Side-chain replacements in a minibinder against a NifX family protein

A helical tyrosine, able both to pack with its ring and to hydrogen-bond with its hydroxyl, stood out in the binding site of the target, a putative Fe-Mo cluster-binding NifX family protein from Pectinatus. Around it lay a phenylalanine, arginines, aliphatic side chains and an acidic stretch. The structures and effects on binding described here came from a structure prediction model, so they are plausible estimates and not measurements.

Target sequence: MSYKIAAASSDGERVDRHFGHADLFYIAEVADDETYQLTGKRTLKSPCRHGIHDLQEMQKAVEVIADCRYVLCEAIGAGAATVLEQCRITPLETDELITKAIENIILYRKRFKKMQCAAPTT

Starting binder, 93 residues: SEERRLAEKYMRDEEALRRFMQDLGRYMKKLREAMGKAGDDEQFAMIYFQGIDHYQELMAAKSEAERRKFIERLIRLHAEVKRLLAVYERRAQ

That tyrosine was target Y108. The binder's third helix lay against it and its neighbours R109, R111 and F112, while the fourth helix faced target E93, D95 and E96. Every replacement was made in the binder, starting from the best design so far, called the incumbent.

The first design carried D53T in the third helix, where the aspartate had hydrogen-bonded to target Y108 and rested against it. It underperformed the start by a wide margin in silico, and no reliable arrangement of the complex emerged. Threonine branches at its beta carbon and suits helices poorly, so it may have disturbed both the local backbone and the contact with the tyrosine.

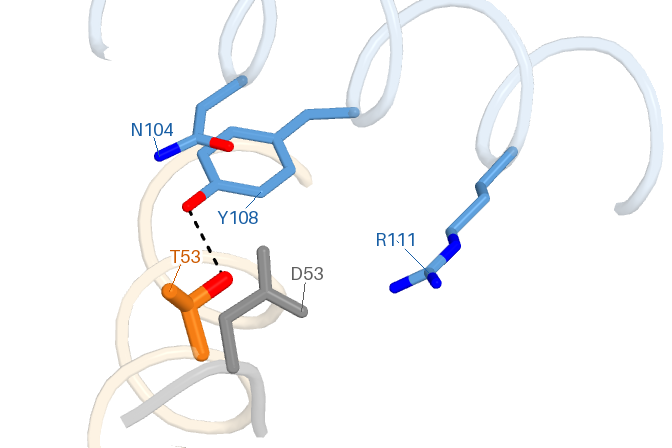
D53T with target N104, Y108 and R111, showing the old side chain in gray, the new one in orange and target residues in blue. The close-ups each come from a single predicted structure, whose polar contacts are dashed; some don't hold up in repeat predictions, and the text doesn't count them.

E80A removed a fourth-helix glutamate that had sat close to another acid, target E93. This design outperformed the start in silico and became the incumbent. The alanine only grazed E93, while binder R83 gained a hydrogen bond to the backbone of target I76 and contact with target A78. Relieving the repulsion probably let the helix settle more comfortably.

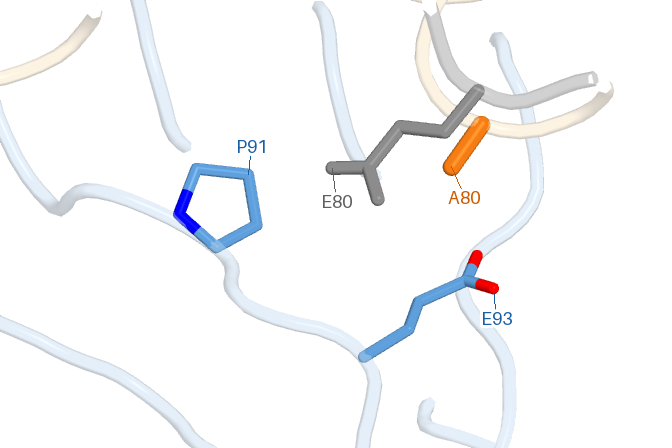
E80A with target P91 and E93.

Next, D41E lengthened a third-helix acid that had leaned on target F112. The design ran about level with the incumbent in silico and was not kept. Glutamate touched the same ring, and binder V87 lost contact with target T82. The extra methylene apparently offered nothing useful.

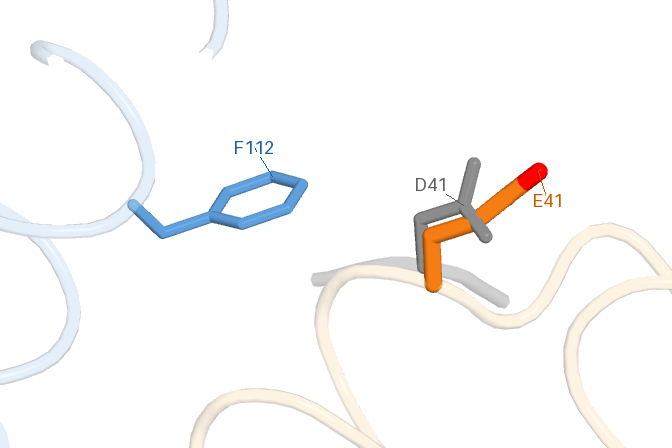
D41E with target F112.

E42V replaced the neighbouring glutamate, which had formed a salt bridge with target R109 and lain against target F112. In silico, it underperformed badly. Valine still touched both residues, without the salt bridge. Contacts also changed farther away: target D95 lost binder R76 and gained binder K69, and binder R83 lost its hydrogen bond to the target backbone. A short, beta-branched side chain may have packed too poorly to repay the loss of the charge pair.

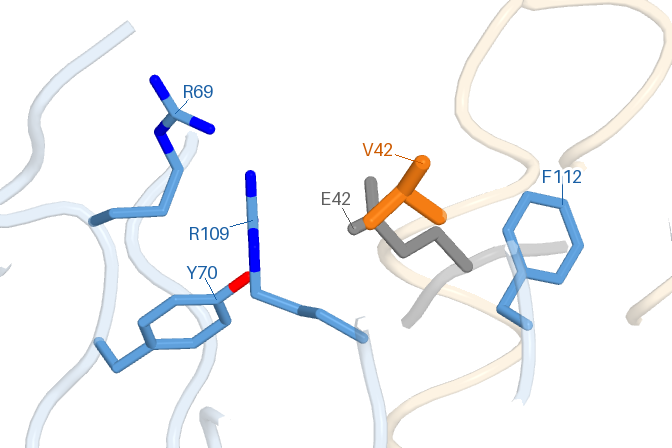
E42V with target R69, Y70, R109 and F112.

E42L exchanged the same glutamate, the partner of target R109 and F112, for leucine. It outperformed the incumbent in silico and was carried forward with E80A. Leucine lay against both residues, binder M46 moved from target R109 to I105, and binder R76 switched its salt bridge from target D95 to E93. The charge at position 42 was therefore dispensable. Leucine reaches farther than valine and favors helices, which probably helped it cover the phenylalanine ring and the arginine's hydrocarbon stem.

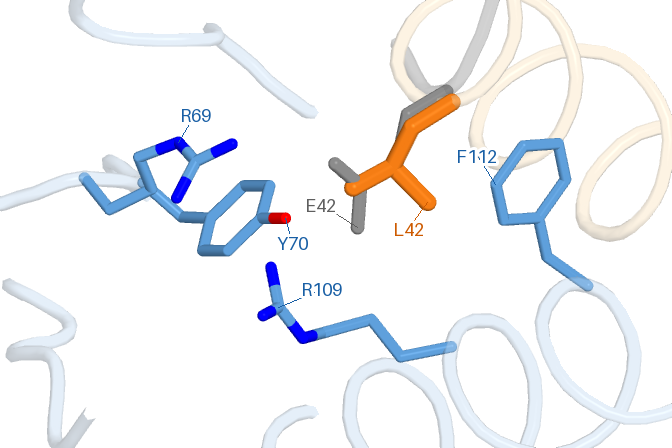
E42L with target R69, Y70, R109 and F112.

In the fourth helix, R83P replaced an arginine that had touched target A78 and paired with target E85. The design underperformed heavily in silico. Proline made only glancing contact with target T82, and binder Q50 slid from target Y108 to L92. Proline cannot donate a backbone hydrogen bond, so a distorted helix probably compounded the loss of the arginine's contacts.

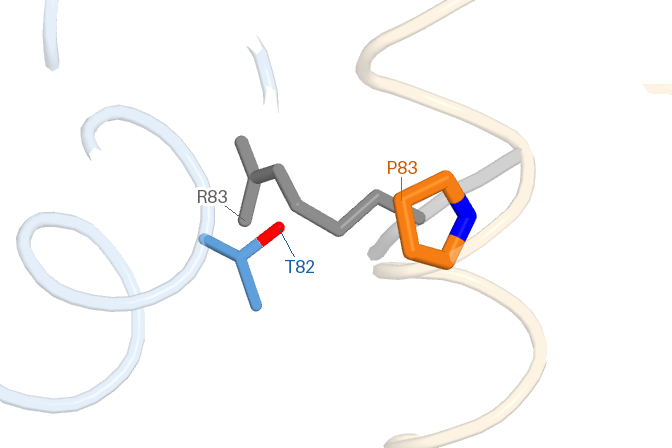
R83P with target T82, the old binder laid onto the new pose.

R83Q put glutamine in place of that same arginine beside target A78 and E85. It underperformed in silico, though less severely than proline. Glutamine kept the contact with A78 and hydrogen-bonded to its backbone, but the salt bridge was gone. In this incumbent, a neutral hydrogen bond seemed an incomplete substitute for the charge pair.

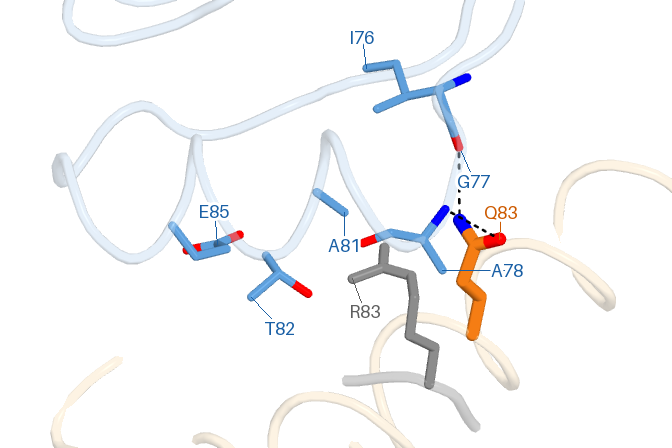
R83Q with target I76, G77, A78, A81, T82 and E85.

L42H placed histidine where leucine had covered target R109 and F112. The result underperformed the incumbent greatly in silico, and the binder could not be placed with confidence. A rigid, partly polar ring was presumably a poor match for the surface that leucine had fitted.

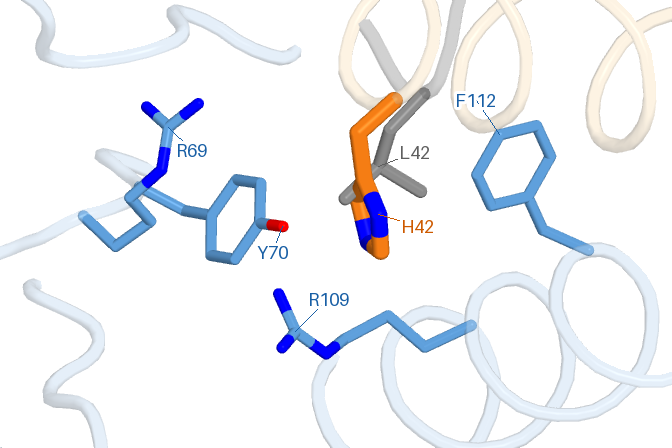
L42H with target R69, Y70, R109 and F112.

Another design combined L42W with Q43T. The leucine had rested on target R109 and F112, while the glutamine had only brushed target E85 and T90. Together they underperformed by a large margin in silico. Tryptophan retained the leucine's partners and also reached target K113, and threonine scarcely met T90. The bulky ring or the beta-branched threonine could have been responsible, but either way, a wider reach did not make a better design.

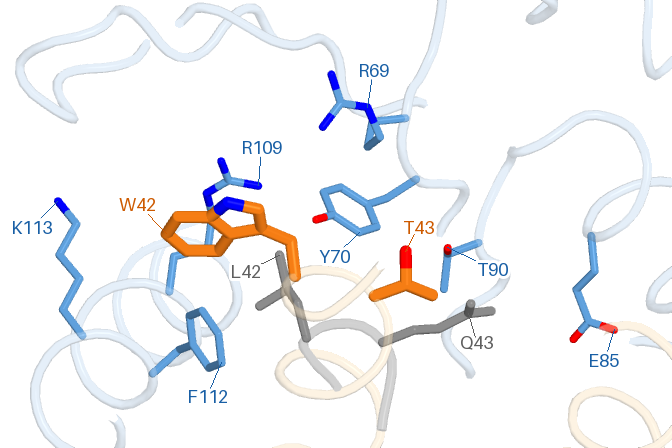
L42W and Q43T with target R69, Y70, E85, T90, R109, F112 and K113.

L42M and L84F changed a leucine on each interface helix, the first in contact with target R109 and F112 and the second with target E85. In silico, this pair underperformed sharply. The binder adopted a different pose, with methionine against target Y70, L92, I105 and Y108 and phenylalanine against target E93. The leucines may have helped set the binder's position, although the effects of the two replacements could not be separated.

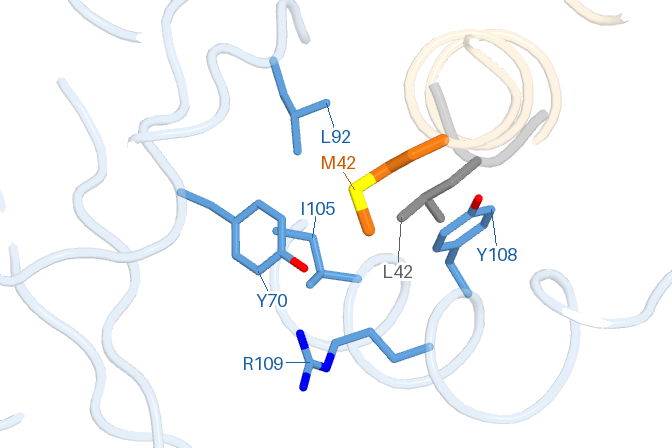
L42M with target Y70, L92, I105, Y108 and R109, the old binder laid onto the new pose.

D41E was then made in the incumbent that carried L42, where the aspartate still touched target F112. Here it underperformed in silico. Glutamate kept that same partner, so the contacts did not explain the decline.

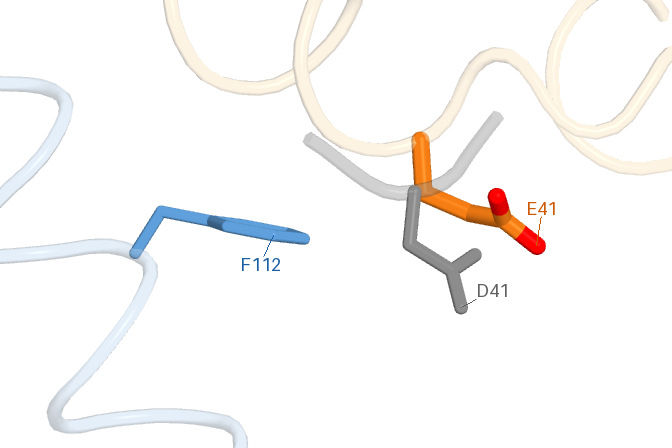
D41E beside target F112.

E14P and F49L came together. Binder E14, in the second helix, had no consistent target contact, whereas F49, in the third, had nestled among target Y108, R111, F112 and M115. The design underperformed severely in silico and gave no dependable pose. Proline might have damaged the binder's fold, and leucine might have thinned the interface, but this design alone could not distinguish the two.

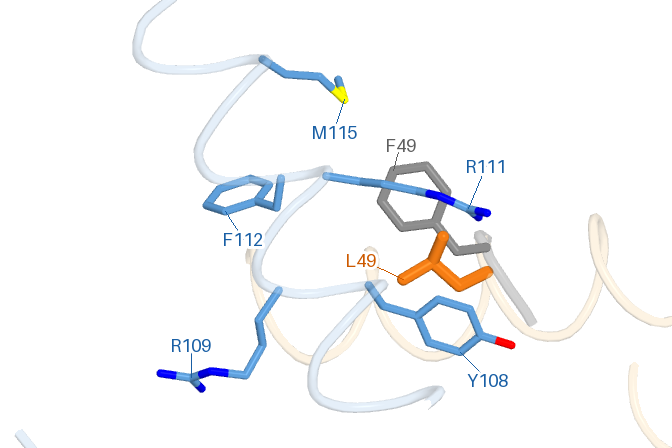
F49L with target Y108, R109, R111, F112 and M115, the variant laid onto the earlier design's pose.

R73N shortened a fourth-helix residue that had formed salt bridges with target D95 and E96. It strongly underperformed the incumbent in silico. Asparagine found no lasting partner, and the bridge between binder R76 and target E93 also disappeared. The new side chain was probably too short to reach the acidic stretch through either polar or nonpolar contact.

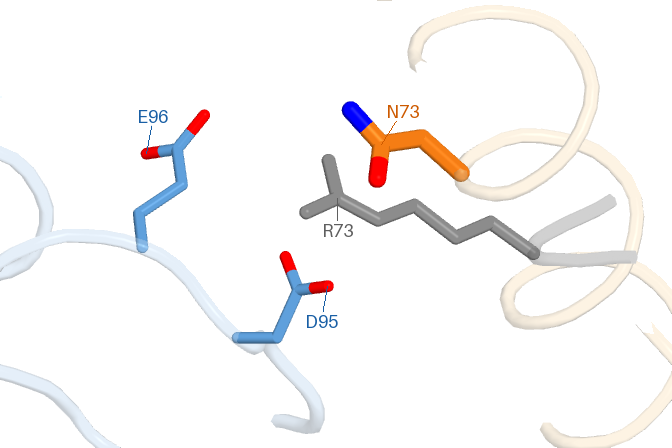
R73N with target D95 and E96.

D40E extended a third-helix aspartate that had made no regular contact with the target. This design underperformed by a wide margin in silico. Glutamate had no regular partner either, but the pose shifted, separating binder L42 from target R109 and breaking the hydrogen bond from binder Q50 to the backbone of target E93. An effect on the local helix geometry was possible, though the contacts left the cause of the shift unexplained.

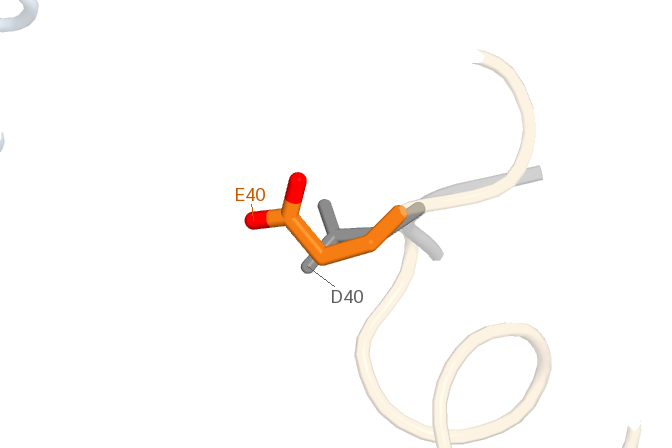
D40E, with the old binder laid onto the new pose and no target residue close enough to be drawn.

Q50F and E57H altered two third-helix positions. The glutamine had touched target Y108 and hydrogen-bonded to the backbone of target E93, and the glutamate had sat near the like charge of target E96. The design outperformed the incumbent by a large margin in silico, and both replacements were carried forward. Phenylalanine settled among target L72, L92, I105 and Y108, while histidine only skimmed E96. Binder D53 lost its contacts with target Y108 and R111, so these were not essential here. Burying a ring in the hydrophobic patch between the target's strands and helix probably helped, as may the removal of a repulsion, but neither replacement was tested alone.

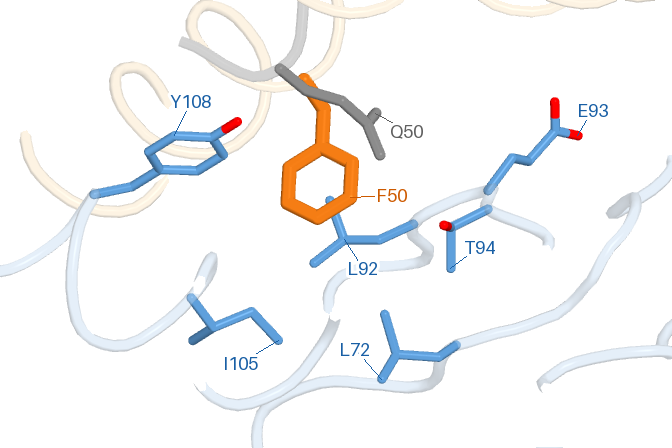
Q50F with target L72, L92, E93, T94, I105 and Y108.

R76K replaced a fourth-helix arginine that had both lain along target E93 and formed a salt bridge with it. In silico, the design greatly underperformed the new incumbent. Lysine hardly reached target A75 and E93. Binder R73 also lost its packing against E93, and binder M46 drew away from target L92 and R109. Positive charge alone seemed insufficient without arginine's length and broad guanidinium group.

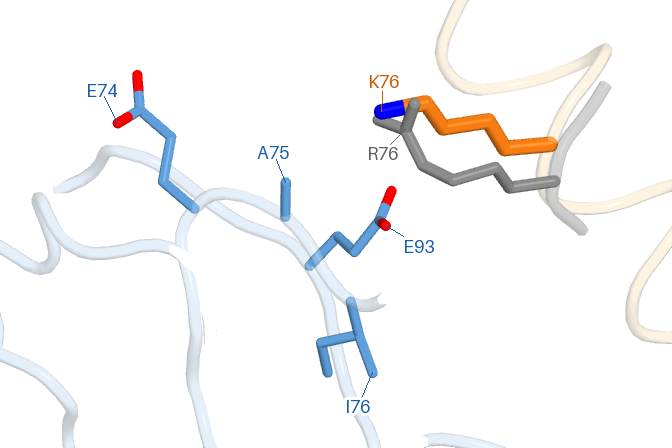
R76K with target E74, A75, I76 and E93.

R73M and R83A removed two other arginines from that helix. Binder R73 had touched target E93 and T94, paired with D95 and hydrogen-bonded to the backbone of E74, while binder R83 had engaged target T82 and E85. The design roughly matched the incumbent in silico and was not adopted. Methionine preserved the packing against E93 and T94, alanine met target A78, and binder D53 regained its hydrogen bond to target Y108. Methionine may have supplied the reach that asparagine lacked, and the charge at position 83 may have mattered less in this incumbent. Opposing effects could also have cancelled.

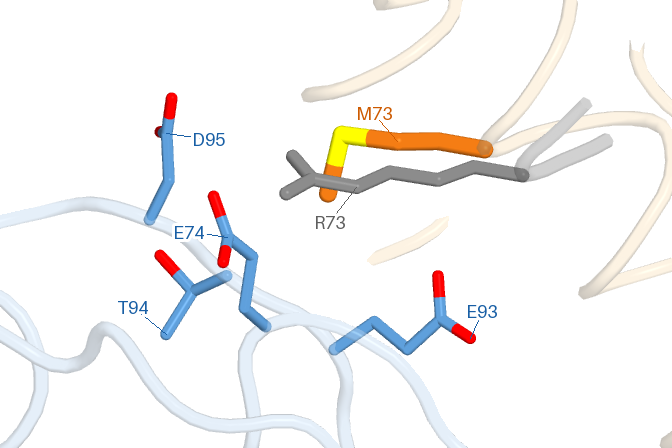
R73M with target E74, E93, T94 and D95.

A80N introduced an amide where alanine had by then been in faint contact with target E85. Performance in silico was essentially unchanged, and alanine stayed. Asparagine just brushed target A78 and A81, while binder M46 lost contact with target L92 and R109. The position appeared to tolerate a modest neutral side chain.

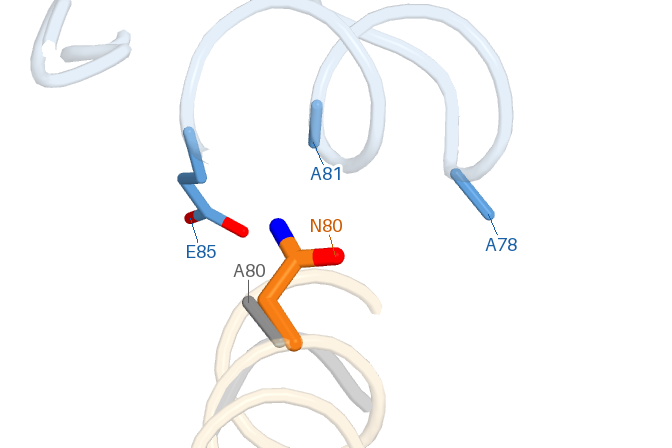
A80N with target A78, A81 and E85.

F49L was made on its own, at a phenylalanine that now rested on target Y108 and R111. It performed on a par with the incumbent in silico and was not retained. Leucine kept the contact with Y108, which apparently sufficient packing could account for. This pointed toward proline as the trouble in the earlier pairing with E14P, although that design had also lacked F50.

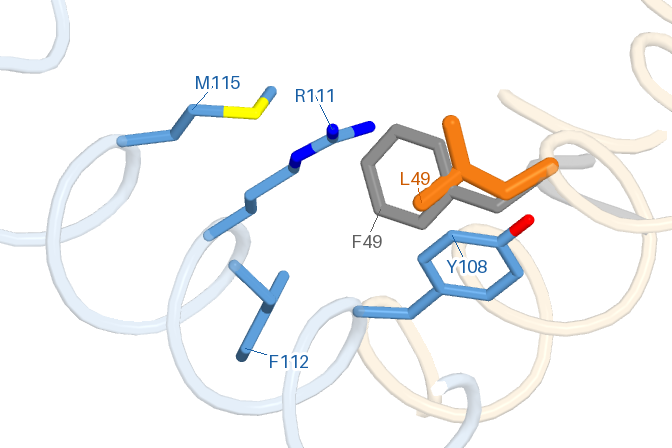
F49L with target Y108, R111, F112 and M115.

The best design overall carried E42L, Q50F, E57H and E80A. It far outperformed the start in silico, and its interface was predicted with confidence.

Final sequence: SEERRLAEKYMRDEEALRRFMQDLGRYMKKLREAMGKAGDDLQFAMIYFFGIDHYQHLMAAKSEAERRKFIERLIRLHAAVKRLLAVYERRAQ

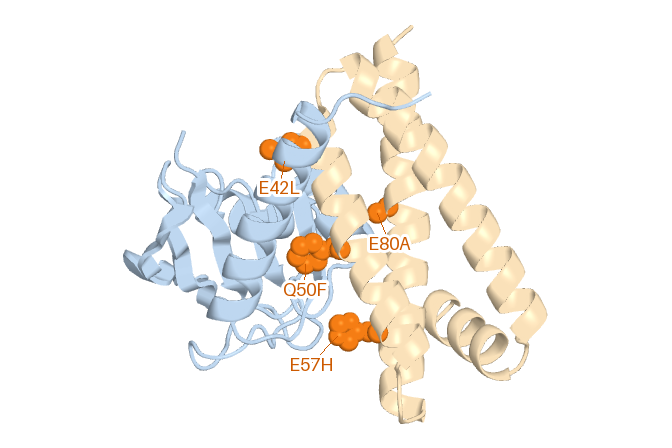
The whole final complex, with the target in pale blue, the binder in pale orange and the side chains that differ from the start as orange spheres.

For this target, the predictions favored a hydrophobic face on the binder's third helix. L42 covered target R109 and F112, while M46 and F50 occupied the patch around target L92, I105 and Y108, with the evidence for F50 shared with H57. Leucine was the best residue tried at position 42, where valine and histidine fared poorly, as did the paired designs containing tryptophan or methionine. Position 49 accepted phenylalanine or leucine once F50 was present.

On the fourth helix, the predictions favored arginine at position 76 against target E93, a long side chain at 73, and a small neutral one at 80. Arginine was preferred to glutamine at 83, although alanine was tolerated there alongside M73 in a later design. They argued against lengthening the binder's aspartates at 40 and 41, putting proline in its helices or beta-branched residues at 42 and 53, and leaving its acids facing the target's acidic stretch.